# Fitting a nanobody to a DUF1330 domain-containing protein

The nanobody covers a mostly helical patch on a DUF1330 domain-containing protein from Pseudomonadota, where charged side chains lie among alanines, a leucine and a tyrosine. All structures here are computed, and every verdict on binding is a prediction from a modeled interface rather than a measurement.

Target sequence: MPAYMVAEVEFIPGPALDHYRALAGAAIAAHGGTFLVRGQEKTVTEGEHRFRRVIIVAFPSLDAAERWYRSAEYAEALRASGKAMHRTLYLVDGVPP

Starting nanobody: QVQLVESGGGLAKPGGSLRLSCVATGTIDLIRIMGWYRQAPGKDRELVAEITSNGTANYADSVKGRFTISRDDAKNAVYLQMSDLKSEDTAVYYCNIFVLLRRGGVFENYDYWGQGTRVTVSS

Predicted complex (target, then binder):
């Protein structure tokens, strides 16, 4: 059953963001993640938004997404993210087939 | 609260050995990375070695082959075995951990630092 990582994000240009970008994609791929949205700006249609950009990654399961977030492969990227961006990030189960 | 207790520093002669230890106390959900940094007088703090939860270790080029990092997750401890010590290894050594904590229903990531332990290598 697919699951999704959704992040709403504002990037902070600089060395920390470069470091994050060098590592994060490989960590996501190592756990079966596939990007559906790669930080494109929202088209604001209704309501308030805090951050302008969205990342969506599909994982084969919620367990796989949780493993990715807690993984050694993501740890260094995650350390860099604190100076690389402001974000909210959550995991959500998809609908069954 | 998370606290780090460092030990094992002191005086050594060139070619000697020391073993640094650091134990994390407090409630921690996940210790992602444990490591050692050092700062010599008049220099910036630099990474010496770090080790992730899967046991992958990274070393500064200046210590590779001479220093060994290890971690014991049952004790929340990280160790640095320093061998073939040189005068340029003289510094204050700081333990560091990068952790996941849950506070008020929210998971957050933090770095914690020890107070430092002095290593002096002199002839």
């Amino acid at each position: 059953m697919p699951a999704y990582m959704v992040a709403e994000v504002e990037f902070i240009p600089g060395p920390a963001l470069d470091h994050y970008r060098a590592l994060a994609g490989a960590a996501i791929a190592a756990h079966g993640g596939t990007f559906l949205v790669r930080g494109q700006e929202k088209t604001v249609t209704e309501g308030e938004h805090r951050f302008r950009r969205v990342i969506i990654v599909a994982f084969p399961s919620l367990d796989a997404a949780e493993r990715w977030y807690r993984s050694a492969e993501y740890a260094e990227a995650l350390r860099a993210s604190g100076k690389a961006m402001h974000r909210t990030l959550y995991l959500v189960d998809g609908v069954p087939p | 609260q998370v606290q780090l207790v460092e030990s094992g520093g002191g005086l050594a002669k060139p070619g000697g050995s020391l073993r640094l230890s650091c134990v994390a106390t407090g409630t921690i959900d996940l210790i992602r990375i444990m490591g050692w940094y050092r700062q010599a007088p008049g220099k910036d703090r630099e990474l010496v070695a770090e080790i992730t939860s899967n046991g992958t270790a990274n070393y500064a080029d200046s210590v590779k082959g001479r220093f060994t990092i290890s971690r014991d997750d049952a004790k929340n401890a990280v160790y640095l075995q320093m061998s073939d010590l040189k005068s340029e290894d003289t510094a204050v050594y700081y333990c560091n951990i990068f952790v996941l904590l849950r506070r008020g229903g929210v998971f957050e990531n933090y770095d914690y630092w020890g107070q430092g332990t002095r290593v002096t290598v002199s002839s």

Numbering runs sequentially along each chain and follows no antibody scheme. The target patch comprises Glu66, Tyr69, Arg70, Ser71, Ala72, Glu73, Ala75, Glu76, Leu78 and Arg79; every other residue named belongs to the binder. Each variant is built from and compared with the working design, the best so far, which is initially the starting nanobody.

## L30I and S53N

Binder Leu30, in the CDR1 loop, rests against target Arg70, while Ser53 in CDR2 grazes Ala72. What happens with isoleucine and asparagine in their places?

Prediction: The variant is expected to be a much weaker binder. Ile30 still meets Arg70, and Asn53 brushes Arg70 and Ala72. In CDR3, Leu100 and Phe107 gain contacts, but Arg102 comes near Arg70, so repulsion between positive charges may contribute.

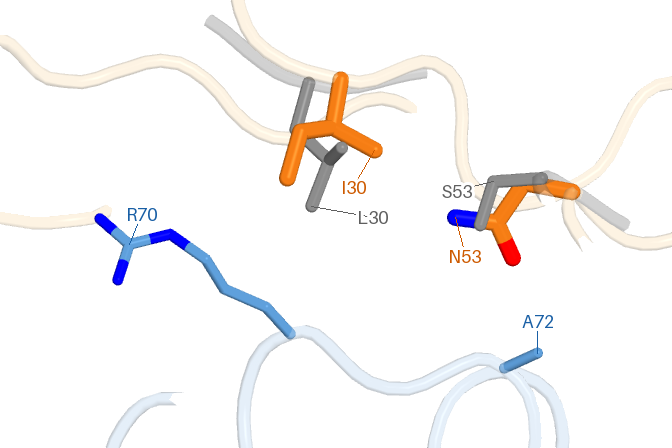
L30I and S53N beside Arg70 and Ala72, with old side chains gray, new ones orange and target residues blue. Dashes in these pictures mark polar contacts in a single prediction; the discussion ignores those that don't recur across predictions.

## L30W and F98E

Leu30 touches Arg70, and Phe98 in CDR3 lies against target Leu78 and Arg79. How do tryptophan at 30 and glutamate at 98 fare?

Prediction: Predicted binding is greatly reduced, and no reliable bound arrangement emerges. A charge beside nonpolar Leu78 may be costly, or tryptophan may be too bulky.

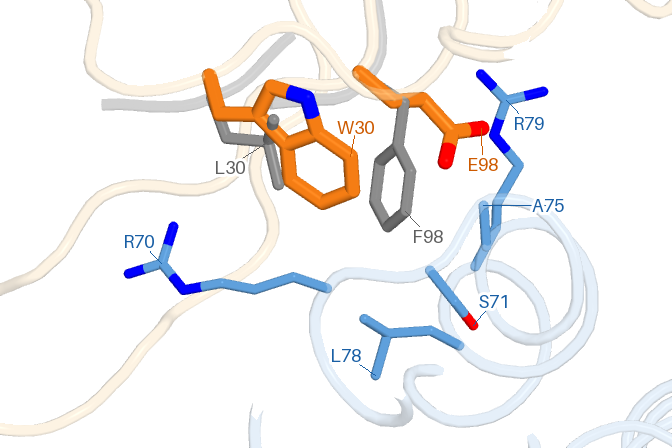
F98E and L30W laid onto the earlier pose, near target Arg70, Leu78 and Arg79.

## L30Q and S53N

What if Leu30, against Arg70, becomes glutamine while Ser53, at the edge of Ala72, becomes asparagine?

Prediction: A weaker binder is expected. Gln30 hydrogen-bonds to the Arg70 backbone, Asn53 settles against Ala72, and binder Asp29 gains a salt bridge to Arg70. These added contacts do not explain the decline.

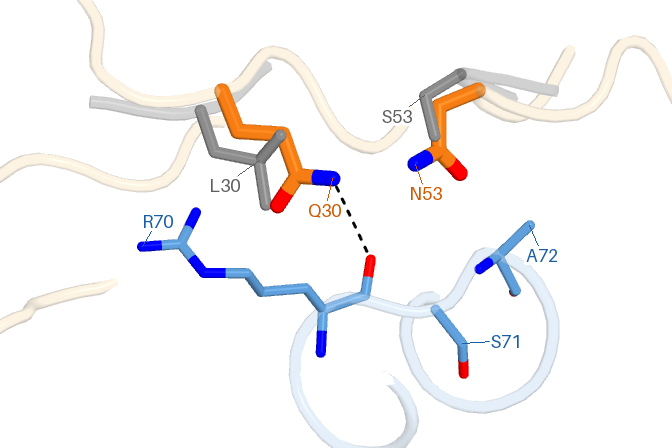
S53N and L30Q with target Arg70, Ser71 and Ala72.

## L30K and R32I

In CDR1, Leu30 meets Arg70, while Arg32 hydrogen-bonds to the backbone of target Tyr69 and leans on Leu78. What follows from lysine at 30 and isoleucine at 32?

Prediction: Predicted binding is sharply reduced. The nanobody cannot be placed with confidence. Lysine may be repelled by Arg70, though its effect is not isolated.

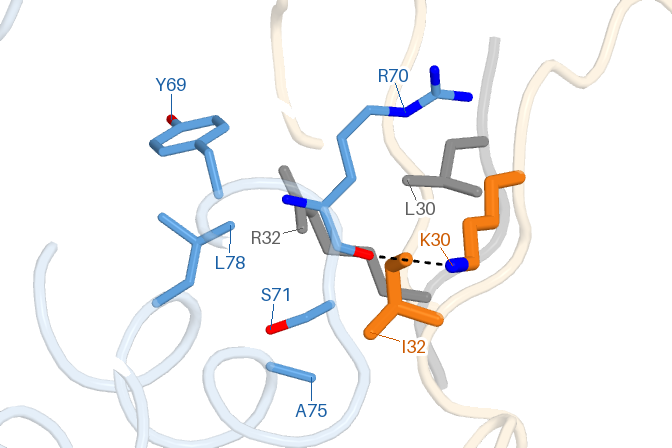
R32I and L30K with target Tyr69, Arg70 and Leu78.

## F98I and D111R

Phe98 covers Leu78 and Arg79, and Asp111, also in CDR3, forms a salt bridge with Arg79. How does the design respond to isoleucine and arginine, respectively?

Prediction: It is expected to be a far weaker binder, with no dependable pose. Reversing the charge at 111 probably turns attraction to Arg79 into repulsion, while isoleucine offers less surface than the aromatic ring.

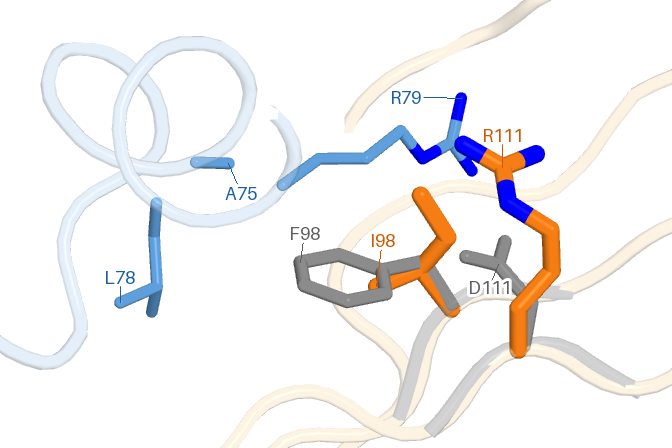
F98I and D111R overlaid on the earlier pose, beside target Ala75, Leu78 and Arg79.

## I33L and E50Y

Ile33 in CDR1 contacts Ala75 and Arg79. Glu50 in CDR2 pairs with Arg79 but sits near the similarly charged Glu76. What do leucine at 33 and tyrosine at 50 do?

Prediction: Predicted binding is greatly reduced. Leu33 keeps the same partners, and Tyr50 lies against Glu76 and hydrogen-bonds to it, giving up the salt bridge. The new shapes may fit poorly, but the contacts leave the cause unclear.

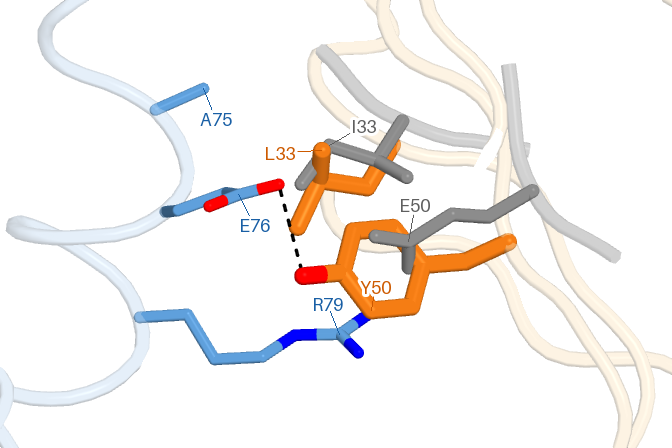
I33L and E50Y facing target Ala75, Glu76 and Arg79.

## T52L and F107Y

Thr52 in CDR2 only skims Ala72, and Phe107 in CDR3 has no consistent target contact. What comes of leucine at 52 and tyrosine at 107?

Prediction: This variant is expected to be a stronger binder, and it becomes the working design. Leu52 sits against Ala72, while Tyr107 finds no steady partner. Nonpolar contact with the alanine's methyl group is a plausible reason, although either substitution could contribute.

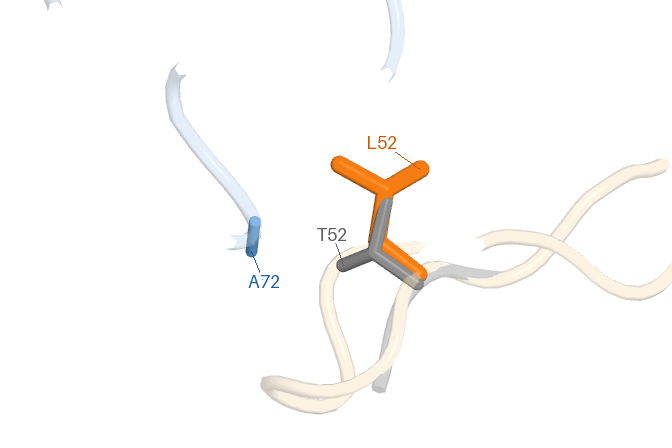
T52L beside target Ala72.

## R32S

Arg32 now lies across Ala75 and Leu78 and hydrogen-bonds to the Tyr69 backbone. What happens when it shrinks to serine?

Prediction: Predicted binding is improved, and R32S is carried forward. Ser32 hardly reaches Ala75, but the CDR3 contacts change: Leu100 meets Leu78, Arg102 forms a salt bridge with Glu66, and Tyr107 rests on Tyr69. Binder Asn109 loses its hydrogen bond to Tyr69 and its packing against Leu78. Removing the long arginine seems to let CDR3 settle more favorably.

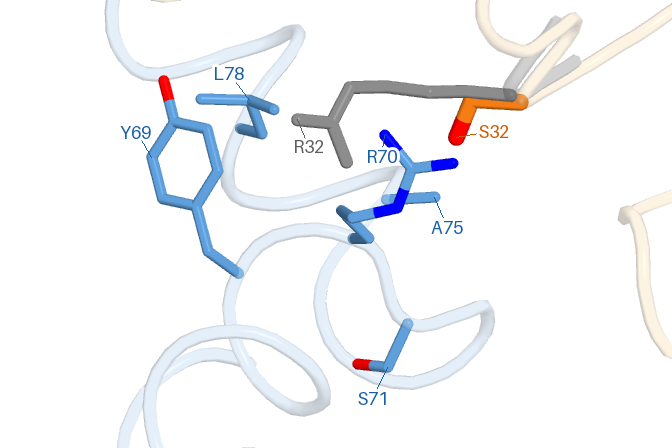
R32S among target Tyr69, Arg70, Ala75 and Leu78.

## N54Y and D111F

Asn54 in CDR2 touches Ala72, and Asp111 pairs with Arg79. How do two aromatic replacements, tyrosine and phenylalanine, fare?

Prediction: A much weaker binder is expected, and its placement is uncertain. Phenylalanine cannot balance the charge of Arg79, and tyrosine may crowd the surface around Ala72.

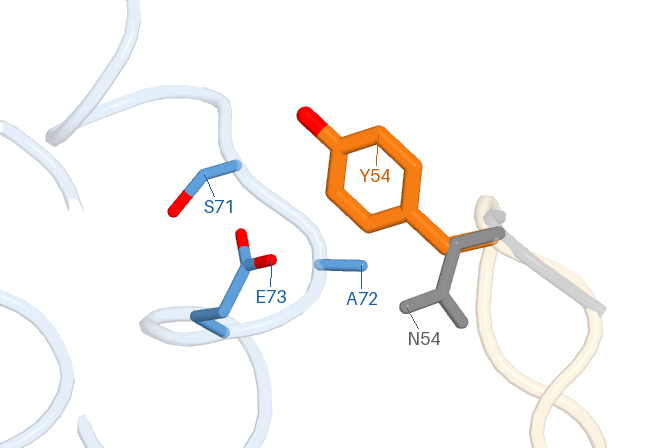
N54Y laid onto the earlier pose, near target Ser71, Ala72 and Glu73.

## L52F and N54Q

Leu52 and Asn54 both rest against Ala72. What if they grow into phenylalanine and glutamine?

Prediction: Predicted binding is steeply reduced, with no trustworthy model of the complex. Space around Ala72 may be too limited for one or both larger side chains.

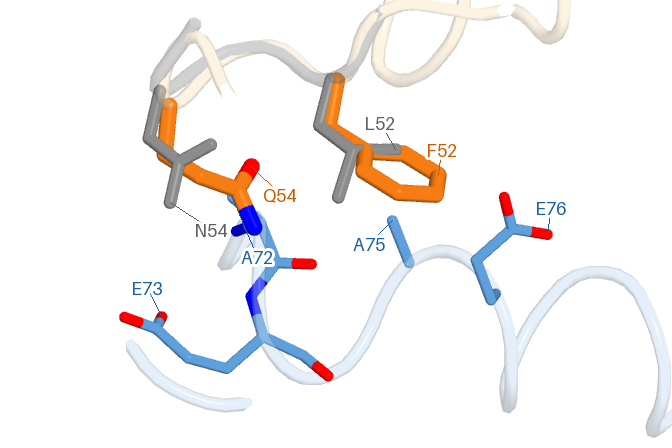
L52F and N54Q overlaid on the earlier pose, with target Ala72, Glu73, Ala75 and Glu76.

## F98L and L100M

Phe98 contacts Leu78 and Arg79, while Leu100 spans Tyr69, Arg70 and Leu78. What is the effect of leucine at 98 and methionine at 100?

Prediction: The variant is expected to be a far weaker binder. No convincing pose is found. Both replacements are hydrophobic, which suggests that shape matters here as well as nonpolar character.

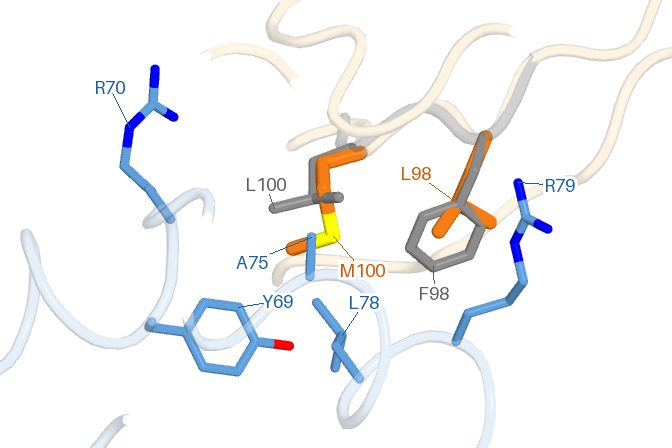
L100M and F98L placed on the earlier pose, beside target Tyr69, Arg70, Leu78 and Arg79.

## I33L

Ile33 nestles among Ala75, Glu76 and Arg79. What does its isomer leucine do as the only substitution?

Prediction: Predicted binding is reduced. Leu33 touches the same residues, but the salt bridge from binder Glu50 to Arg79 disappears. Moving the side chain's branch point probably disturbs the local fit against the helix.

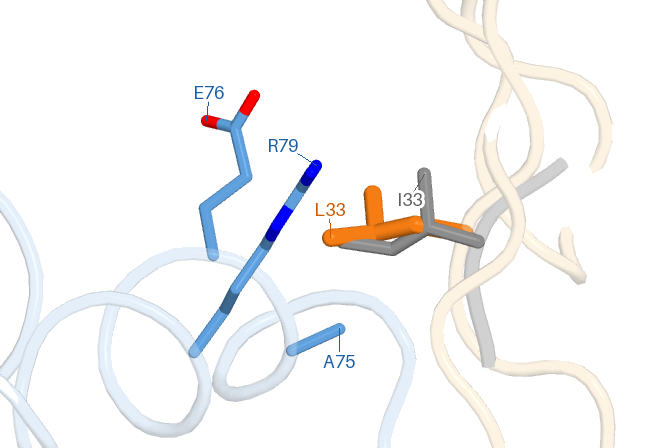
I33L against target Ala75, Glu76 and Arg79.

## L52N and Y107D

Leu52 covers Ala72. In the working design, Tyr107 lies against Tyr69 and Arg70 and hydrogen-bonds to Glu66 and Arg70. How do asparagine at 52 and aspartate at 107 compare?

Prediction: They are expected to make a much weaker binder. Asn52 only brushes Ala72 and Glu76. Asp107 still touches Tyr69 and forms a salt bridge with Arg70, but loses the bond to Glu66. The new charge pair apparently cannot repay what the two positions give up.

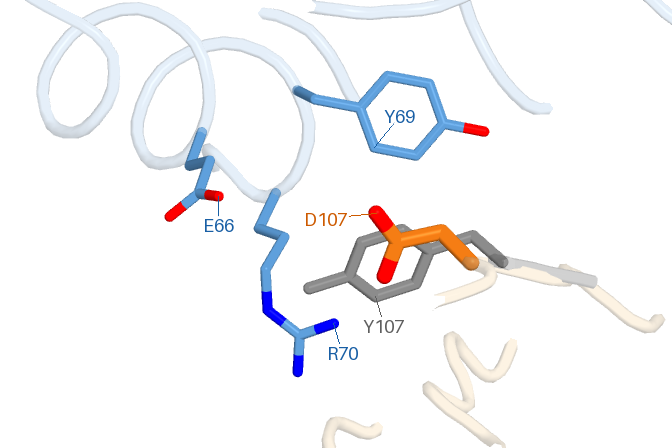
Y107D with target Glu66, Tyr69 and Arg70.

## E50T and N109D

Glu50 pairs with Arg79 close to Glu76, and Asn109 in CDR3 now just grazes Tyr69 and Leu78. What happens with threonine at 50 and aspartate at 109?

Prediction: Predicted binding is greatly reduced, and the bound arrangement is unresolved. Threonine removes a salt bridge without offering another, and aspartate may bring an unpaired charge near nonpolar surface. Either could be responsible.

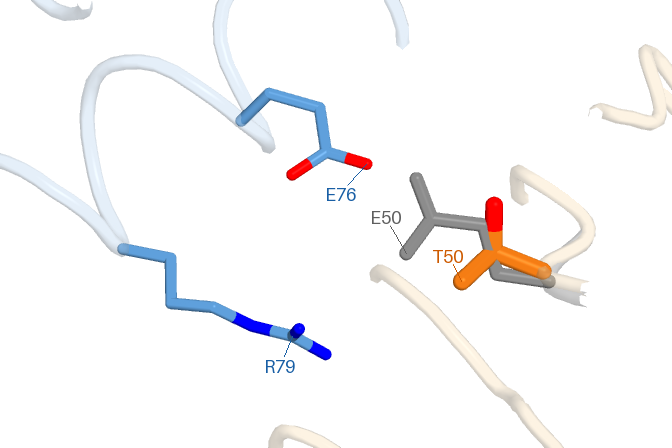
E50T laid onto the earlier pose, near target Glu76 and Arg79.

## N96R and F98W

Asn96 in CDR3 hydrogen-bonds to Arg79, and Phe98 presses against both Arg79 and Leu78. What follows from arginine at 96 and tryptophan at 98?

Prediction: A far weaker binder is expected, with no reliable placement. Arg96 would put a positive charge beside Arg79, and the larger ring may not fit.

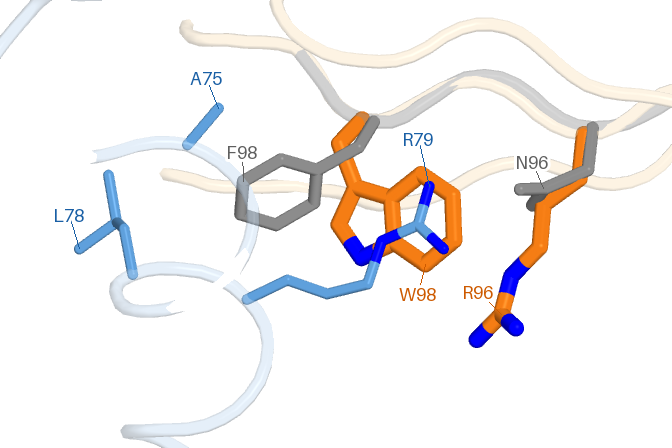
F98W and N96R overlaid on the earlier pose, with target Ala75, Leu78 and Arg79.

## S32L and E50K

Ser32 scarcely reaches Ala75, while Glu50 bridges to Arg79 alongside Glu76. How do leucine at 32 and lysine at 50 fare?

Prediction: Predicted binding is improved, and both substitutions join the working design. Leu32 makes nonpolar contact with Ala75, and Lys50 lies along Glu76 and forms a salt bridge with it. Turning repulsion from Glu76 into attraction may offset the lost Arg79 pairing, though the two substitutions' contributions cannot be separated.

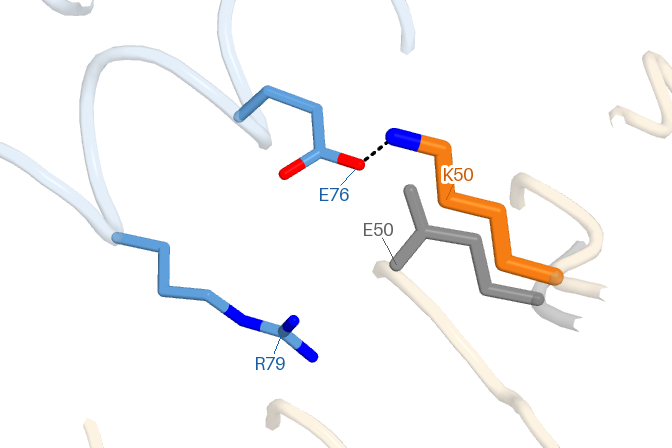
E50K beside target Glu76 and Arg79.

## I33L and S53N

Ile33 contacts Ala75, Glu76 and Arg79, and Ser53 skims Ala72. With Lys50 present, what do leucine at 33 and asparagine at 53 do?

Prediction: The variant is expected to be a weaker binder. Asn53 rests on Ala72, while Leu33 keeps Ala75 and Glu76 but loses Arg79. This fits a preference for isoleucine's shape, although Asn53 may share the cost.

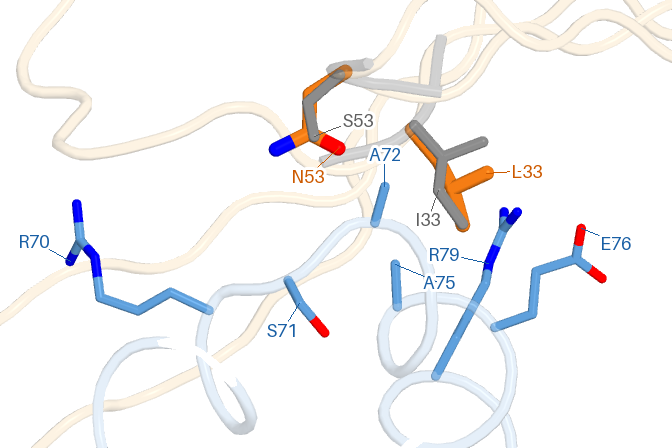
I33L and S53N with target Ala72, Ala75, Glu76 and Arg79.

## The design with R32L, E50K, T52L and F107Y

The best design overall carries these four substitutions, with position 32 reaching leucine by way of serine. It is expected to be a much stronger binder than the starting nanobody, and its interface is modeled with confidence.

Final sequence: QVQLVESGGGLAKPGGSLRLSCVATGTIDLILIMGWYRQAPGKDRELVAKILSNGTANYADSVKGRFTISRDDAKNAVYLQMSDLKSEDTAVYYCNIFVLLRRGGVYENYDYWGQGTRVTVSS

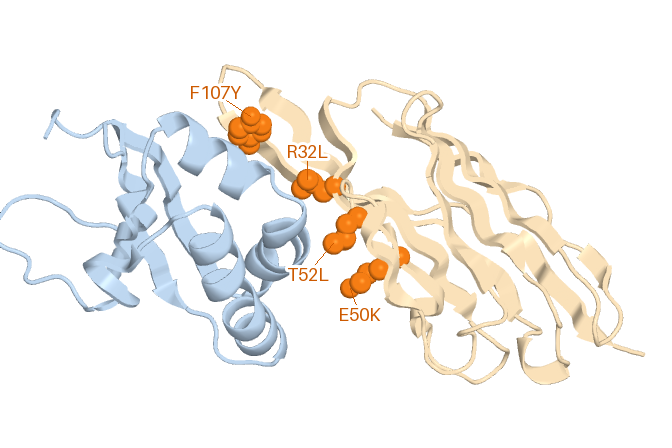
The whole final complex, with the target pale blue, the binder pale orange and side chains that differ from the start as orange spheres.

## What does this target want from a binder?

The predictions favor complementary partners for the target's charges. Arg79 takes a salt bridge from binder Asp111 and a hydrogen bond from Asn96. Glu76 pairs with Lys50, and Glu66 with Arg102. Tyr107 offers a ring against Tyr69 along with hydrogen bonds to Glu66 and Arg70.

Between these, the predictions favor closely fitted nonpolar side chains: Phe98 over Leu78 and Arg79, Ile33 and Leu32 at Ala75, Leu30 and Leu100 at Arg70, and Leu52 at Ala72, accompanied by the small, polar Asn54.

They disfavor leucine at 33 and the long arginine at 32. Paired substitutions also suggest avoiding positive charges near Arg70 or Arg79, larger side chains at 52 and 54, and replacement of Phe98 or Asp111. Extra contacts alone do not ensure better predicted binding, and giving some up can help when a neighboring loop gains a better fit.